The nanobody covered a patch of the Rhodobacterales UPF0102 protein RHOS4_03930 made up of one face of a helix, the neighbouring strands and their loops.

Target: MSGEVSYYAGQTAEEAVARIYDRSGRPVAARRWRGVSGEIDLIAREGAEVIFIEVKKSTSHAAAAARLSRRQMDRIYGAASEFLAGEPRGQLTASRFDVALVDALGRVEIIENAFAA

Starting nanobody: EVQLVESGGGLVQPGGSLTLSCAASGFISSNQPMAWYRQAPGKKRELVAGIFHGDKTEYMDSVKGRFTISRDNAKNSVYLQMNSLRAEDTAVYYCATPNRGYLSVSPDGDDYLLWGQGTLVTVSS

Structure prediction before any mutation:
Amino acid sequence: MSGEVSYYAGQTAEEAVARIYDRSGRPVAARRWRGVSGEIDLIAREGAEVIFIEVKKSTSHAAAAARLSRRQMDRIYGAASEFLAGEPRGQLTASRFDVALVDALGRVEIIENAFAA
Amino acid sequence: EVQLVESGGGLVQPGGSLTLSCAASGFISSNQPMAWYRQAPGKKRELVAGIFHGDKTEYMDSVKGRFTISRDNAKNSVYLQMNSLRAEDTAVYYCATPNRGYLSVSPDGDDYLLWGQGTLVTVSS
Repeated sequence: MSGEVSYYAGQTAEEAVARIYDRSGRPVAARRWRGVSGEIDLIAREGAEVIFIEVKKSTSHAAAAARLSRRQMDRIYGAASEFLAGEPRGQLTASRFDVALVDALGRVEIIENAFAA
Repeated sequence: EVQLVESGGGLVQPGGSLTLSCAASGFISSNQPMAWYRQAPGKKRELVAGIFHGDKTEYMDSVKGRFTISRDNAKNSVYLQMNSLRAEDTAVYYCATPNRGYLSVSPDGDDYLLWGQGTLVTVSS
């Protein structure tokens, strides 16, 4: 798998994940949302809940592949706070963090609430 | 594994003050929200104060002007300064941080938050 395949897989990965959320009653509200602290790959809503989604390309769907580095988590928390500042309930908006693992074949596994220790 | 340990609770007279401390073991990002919740007898656990990215703070209406949340990232600790205490402030106070989400106003039965064991504050003559 060369760099060119990774480029197309990367674009396809976010689209595949977005479709899954859209089809399951969790409409995607933003893609590649950029704050000062970082970027969030996808943002979806489920009722009043905001779902922040990190899309990871992985050769496996093992739970370990869903783990994020401390720096990634820091950036995502900061960006999430910036997004939430614009919500009616602000920082007290119900929200969660999901990780979507996408393999080279485009298969997707969603791990809800993935920022657990 | 992150663990939270609260301290500083006790018996105090109305109008008195207490400082609660919460020490975290393990990873807590400076961007990660931290909060104090309380549970009075016969009541649901409720958000008291939260501290967020950029040290922005939020308070429930009944404690605004009396309580102050702060954090010291170097000590991995969060504090709640409680002044002008009232009988209605009697509760077990819990430190919390997101386990599987952000913060919640009403954390009903979900494990979205990581909790300490609590520290009892009693405001009584």

All structures and rankings here came from computation, with no affinity measured. Numbering runs sequentially along each chain, without an antibody scheme.

At the start, CDR1 lay against the target helix around Asp74 and Tyr77, CDR2 met the target's Ser81 and Gln91, and CDR3 reached its Phe97 and Asn113. Each candidate was compared with its parent sequence, the best design up to that point.

Q32F with N99M ranked lower than the start. Binder Gln32 had rested against target Tyr77, and binder Asn99 had shared a backbone hydrogen bond with target Ala116. The candidate could not be placed reliably, and neither mutation could be blamed alone.

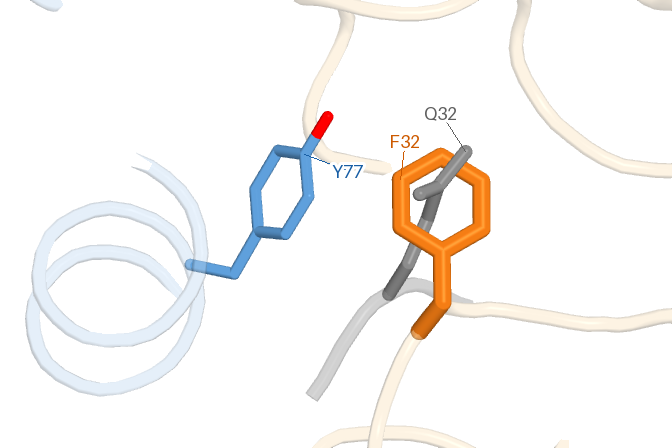
Q32F beside target Tyr77, with the old side chain gray, the new one orange and the target blue. In every panel, a dashed line is a polar contact in that particular model; the description keeps to bonds found in a majority of the models.

S106T with Y112R gave a predicted gain and became the parent sequence. Binder Arg112 kept the tyrosine's contact with target Asn113 and added a salt bridge to Glu49 on a target strand. Binder Glu58 also met target Leu92, while position 106 had no consistent contact before or after. The charge pair seemed the likeliest cause, although it was not isolated.

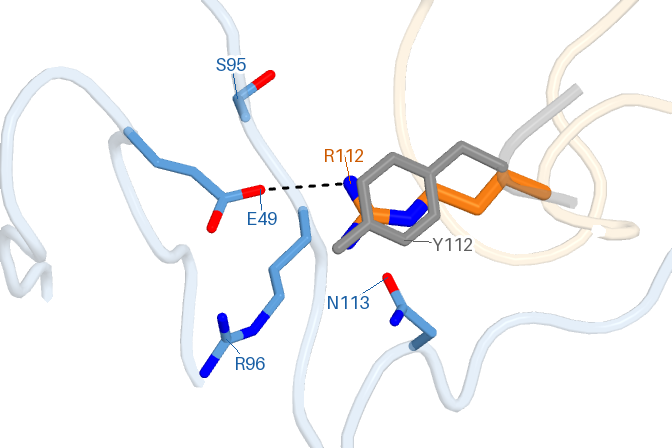
Y112R with target Glu49, Ser95, Arg96 and Asn113.

Pairing F52L with R112K produced a large predicted loss. Binder Phe52 had leaned on target Gln91, and Arg112 had paired with target Glu49. Leucine lacks the flat ring, and lysine keeps the charge without arginine's broad hydrogen-bonding group. With no dependable model of the complex, either could have mattered.

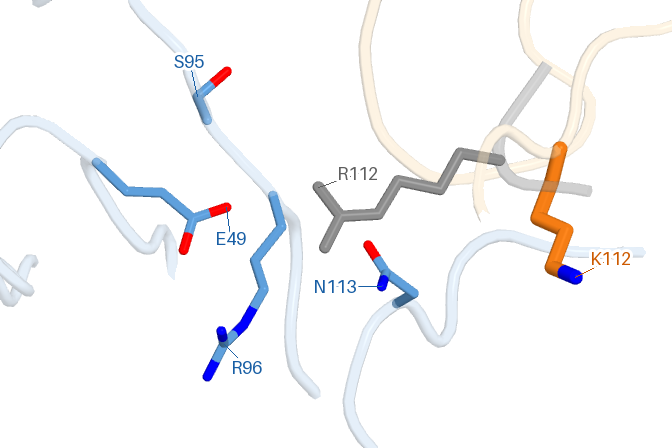
R112K near target Glu49 and Asn113.

G101W left the ranking about level and was not kept. Binder Gly101 had only grazed target Tyr77, Arg96, Phe97 and Asn113, whereas tryptophan packed against Asn113 and the nanobody shifted. Among other exchanges, binder Leu103 reached the target's Phe52 while binder Tyr102 left Tyr77, so gains and losses may have cancelled.

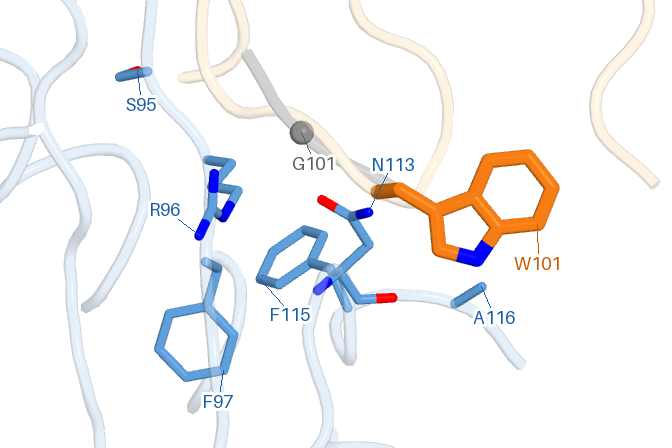
G101W among target Arg96, Phe97, Asn113 and Phe115.

Y102M made no appreciable difference, so the parent sequence stayed. Methionine preserved the CDR3 tyrosine's packing against target Tyr77, Leu84 and Phe97, but gave up the target's Ser95 and a hydrogen bond to its Gln91. A flexible hydrophobic side chain apparently sufficed in this pose.

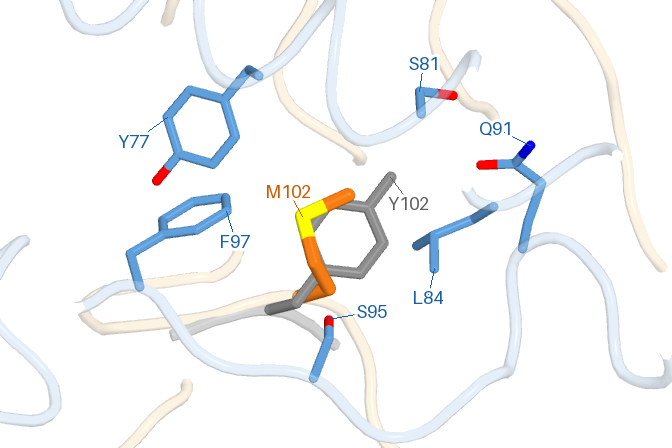
Y102M with target Tyr77, Leu84, Gln91 and Phe97.

The candidate carrying G26Y and G101F ranked far lower. Neither binder glycine had made much contact, and no trustworthy pose emerged. Since position 101 had tolerated tryptophan, bulk there was a weak explanation. CDR1 may have needed the backbone freedom of Gly26, but that mutation was not tested separately.

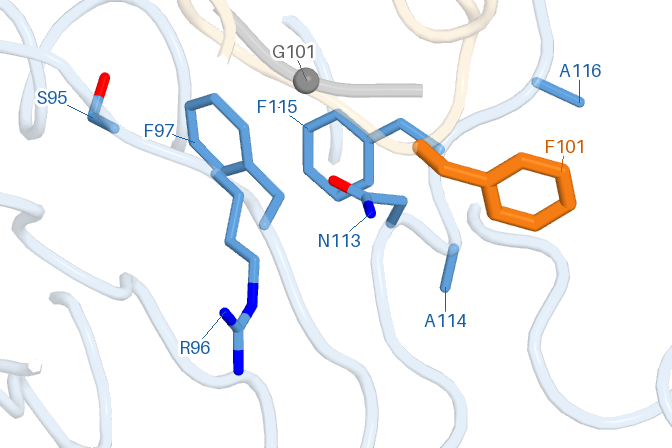
G101F laid onto the parent's pose, near target Arg96, Phe97 and Asn113.

R100P brought a large predicted gain and was carried forward. Binder Arg100 had touched target Asn113 and made a backbone hydrogen bond with target Phe115; proline packed against Phe115 instead. As the pose shifted, binder Ser29 met target Tyr77, binder Phe52 met target Leu92, and binder His53 hydrogen-bonded to target Glu82. Binder Tyr102 left the target's Tyr77 and Leu84. Proline restricts the backbone and may have favored a better-fitting CDR3 shape.

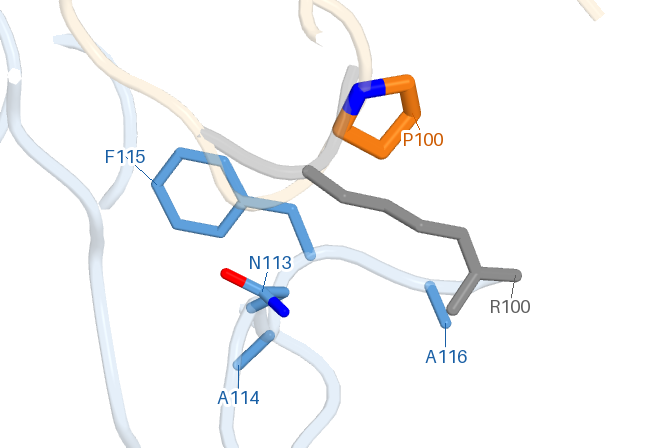
R100P alongside target Asn113, Ala114, Phe115 and Ala116.

N99A ranked higher and joined the parent sequence. By then binder Asn99 had no lasting target contact, and alanine made none. Nearby, binder Leu103 gained a backbone hydrogen bond with target Ser95, while Pro100 left target Phe115 and Gly101 lost its backbone bond to target Ala114. The benefit was probably indirect, arising from how the loop settled.

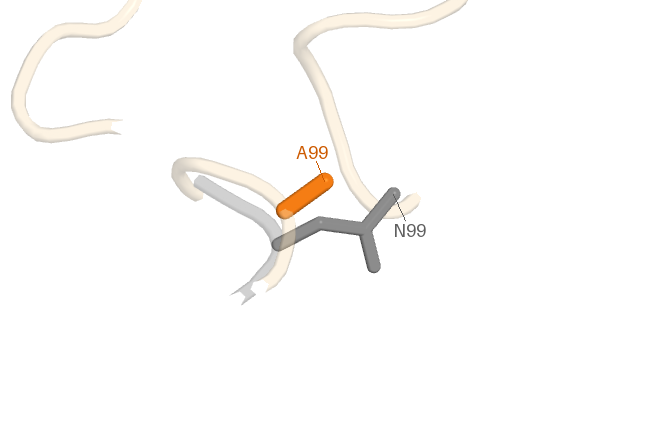
N99A, with no target residue close enough to draw.

Together, Q32K and E58L were roughly neutral, and neither was retained. Binder Lys32 lay against target Tyr77 as glutamine had, plausibly because both offer a ring their methylene groups. Binder Glu58 had only brushed target Gln91 and Leu92, so little was surrendered when leucine found no partner.

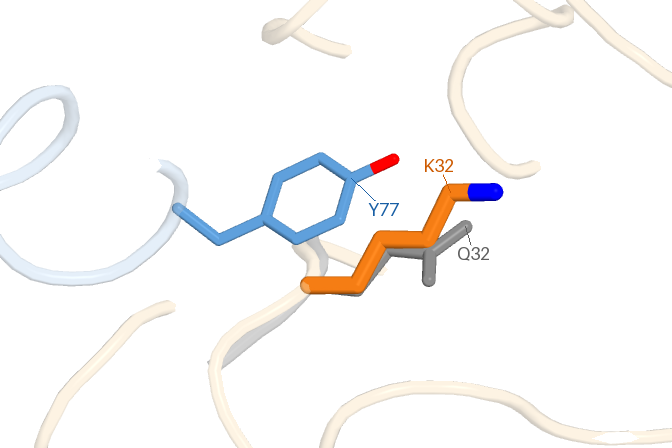
Q32K next to target Tyr77.

A large predicted loss followed S29G. Binder Ser29 had hydrogen-bonded to target Asp74 and packed against it and Tyr77, but glycine scarcely reached Asp74. Binder Ser30 and Asn31 formed new bonds to that aspartate, while Phe27 lost target Met73. Those replacements apparently could not match the serine's hold on the helix.

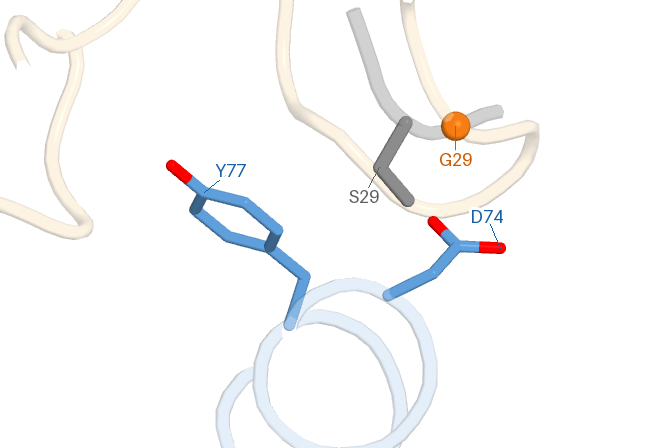
S29G facing target Asp74 and Tyr77.

S29Y combined with S104Q fell far below the parent sequence. Binder Tyr29 spread across target Arg70, Met73, Asp74 and Tyr77 but lacked serine's hydrogen bond, and Phe27 again lost Met73. Binder Gln104 traded a bond to the target's Thr93 backbone for one to its Gln91, plus contact with its Leu84. Broader contact seemed a poor substitute for well-placed hydroxyls, though each mutation's share was unknown.

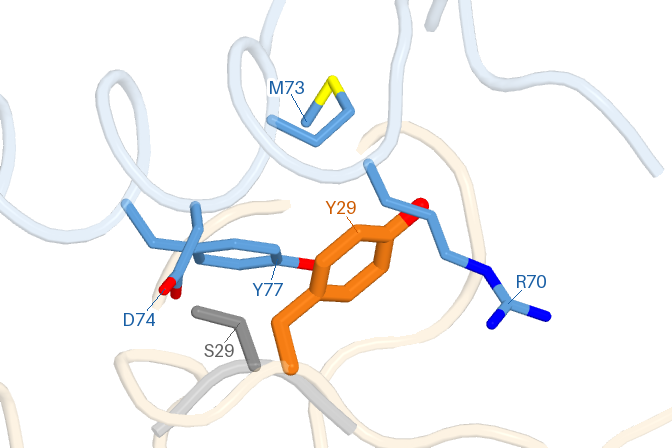
S29Y with target Arg70, Met73, Asp74 and Tyr77.

With D108A, the design ranked far lower. Binder Asp108 had formed a salt bridge with Arg89 in a target loop, and the uncharged alanine made no persistent contact. No other contact changed, which pointed to the missing charge pair.

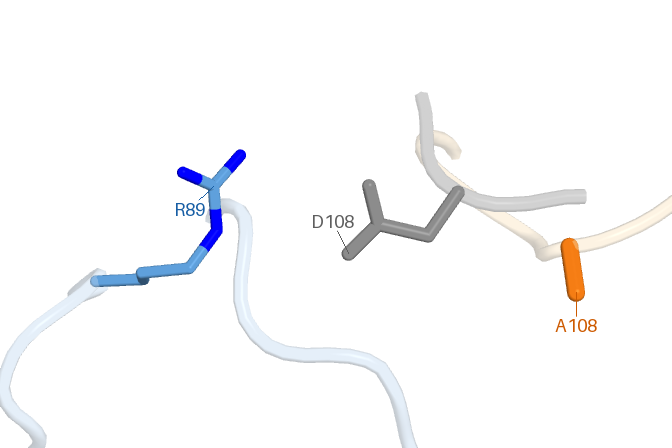
D108A opposite target Arg89.

L103Y resulted in a large predicted loss. Binder Leu103 had nestled between helix and strands, among the target's Phe52, Ile76, Tyr77, Ala80, Arg96, Phe97 and Phe115. Tyrosine kept the backbone bond to target Ser95 and contact with Tyr77 and Phe97, but exchanged the rest for target Ser81 and Leu84. Binder Pro107 also lost target Leu92. The hydroxyl-tipped ring was probably too large and polar for this mostly hydrophobic pocket.

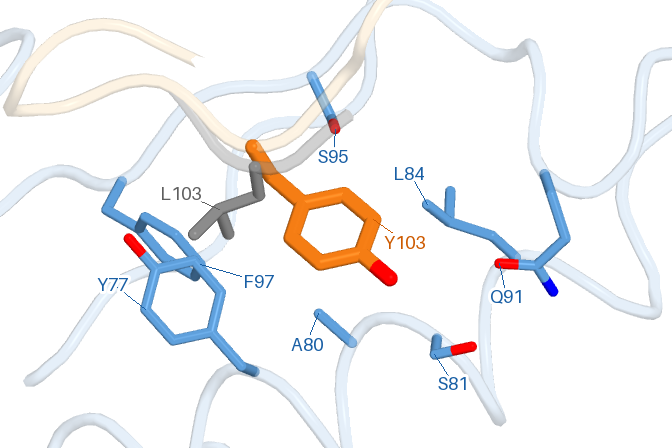
L103Y among target Tyr77, Ala80, Ser81, Leu84 and Phe97.

S29K plus R112K dropped steeply in rank. No credible pose was found, but the mutations put at risk both the hydrogen bond to target Asp74 and the salt bridge to target Glu49. The result fitted a preference for serine at binder position 29, while lysine's own effect at 112 remained unresolved.

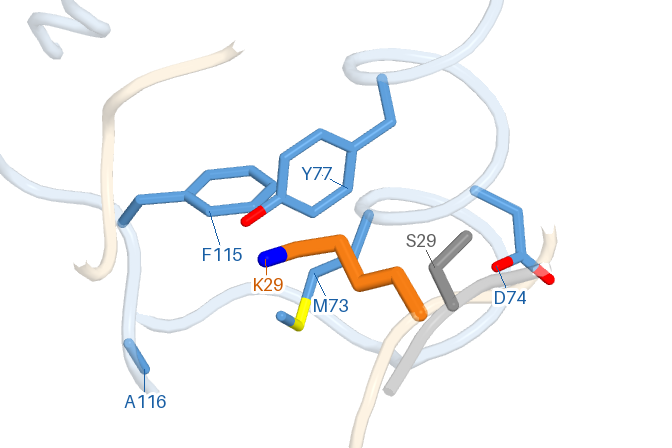
S29K laid onto the parent's pose, near target Met73, Asp74 and Tyr77.

For N31I with V105I, the outcome was a large predicted loss. Binder Asn31 had hydrogen-bonded to the target's Asp74 backbone and packed against its Tyr77 and Gly78, whereas Val105 only skimmed target Gln91 and Leu92. Isoleucine's side chain cannot form that bond, making N31I the likelier suspect, but the modelled complex was too uncertain to check.

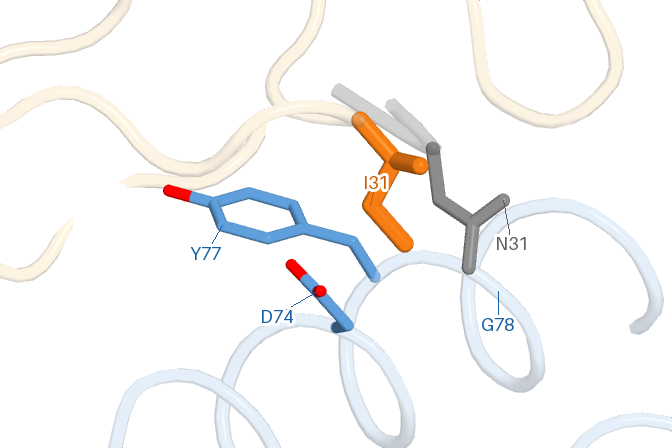
N31I beside target Asp74, Tyr77 and Gly78.

S104M ranked lower. Methionine packed against target Ser81 and Leu84, and binder Pro100 regained target Phe115, but serine's hydrogen bond to the target's Thr93 backbone disappeared. As with glutamine, a longer side chain reached the helix at the expense of the loop, suggesting that the short polar contact was worth more.

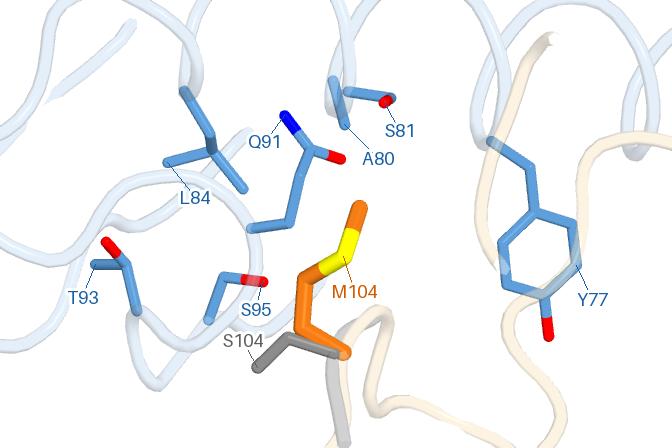
S104M with target Ser81, Leu84 and Thr93.

The best design overall was the N99A candidate, which also carried R100P, S106T and Y112R. It ranked far higher than the start, and its interface was predicted with confidence.

Final nanobody: EVQLVESGGGLVQPGGSLTLSCAASGFISSNQPMAWYRQAPGKKRELVAGIFHGDKTEYMDSVKGRFTISRDNAKNSVYLQMNSLRAEDTAVYYCATPAPGYLSVTPDGDDRLLWGQGTLVTVSS

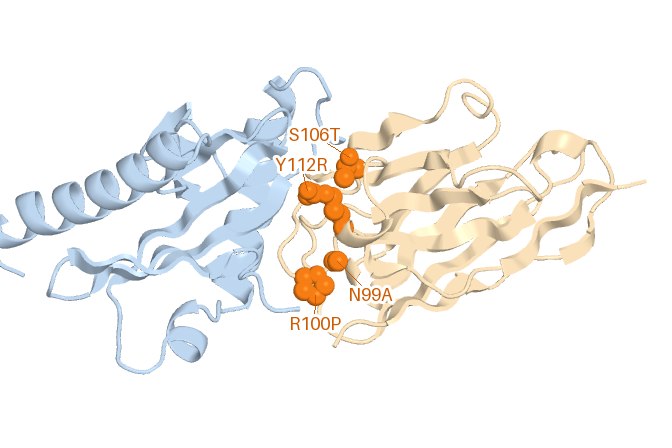
The final complex, with the target pale blue, the binder pale orange and side chains differing from the start as orange spheres.

Against this target, the predictions favored a binder with leucine at 103 in the hydrophobic pocket between helix and strands, flanked by short hydrogen-bonding side chains: Ser29, and probably Asn31, for target Asp74, and Ser104 for the target's Thr93 backbone. They also favored complementary charges, with Asp108 facing target Arg89 and, less certainly, Arg112 facing target Glu49. Ala99 and Pro100 appeared to help by shaping CDR3.

Binder positions 32, 58, 101 and 102 tolerated the neutral mutations described, at least in the parents tested. The changes to avoid were tyrosine at 103, removing the charge at 108, and replacing the serines at 29 or 104, even with side chains that touched more of the target.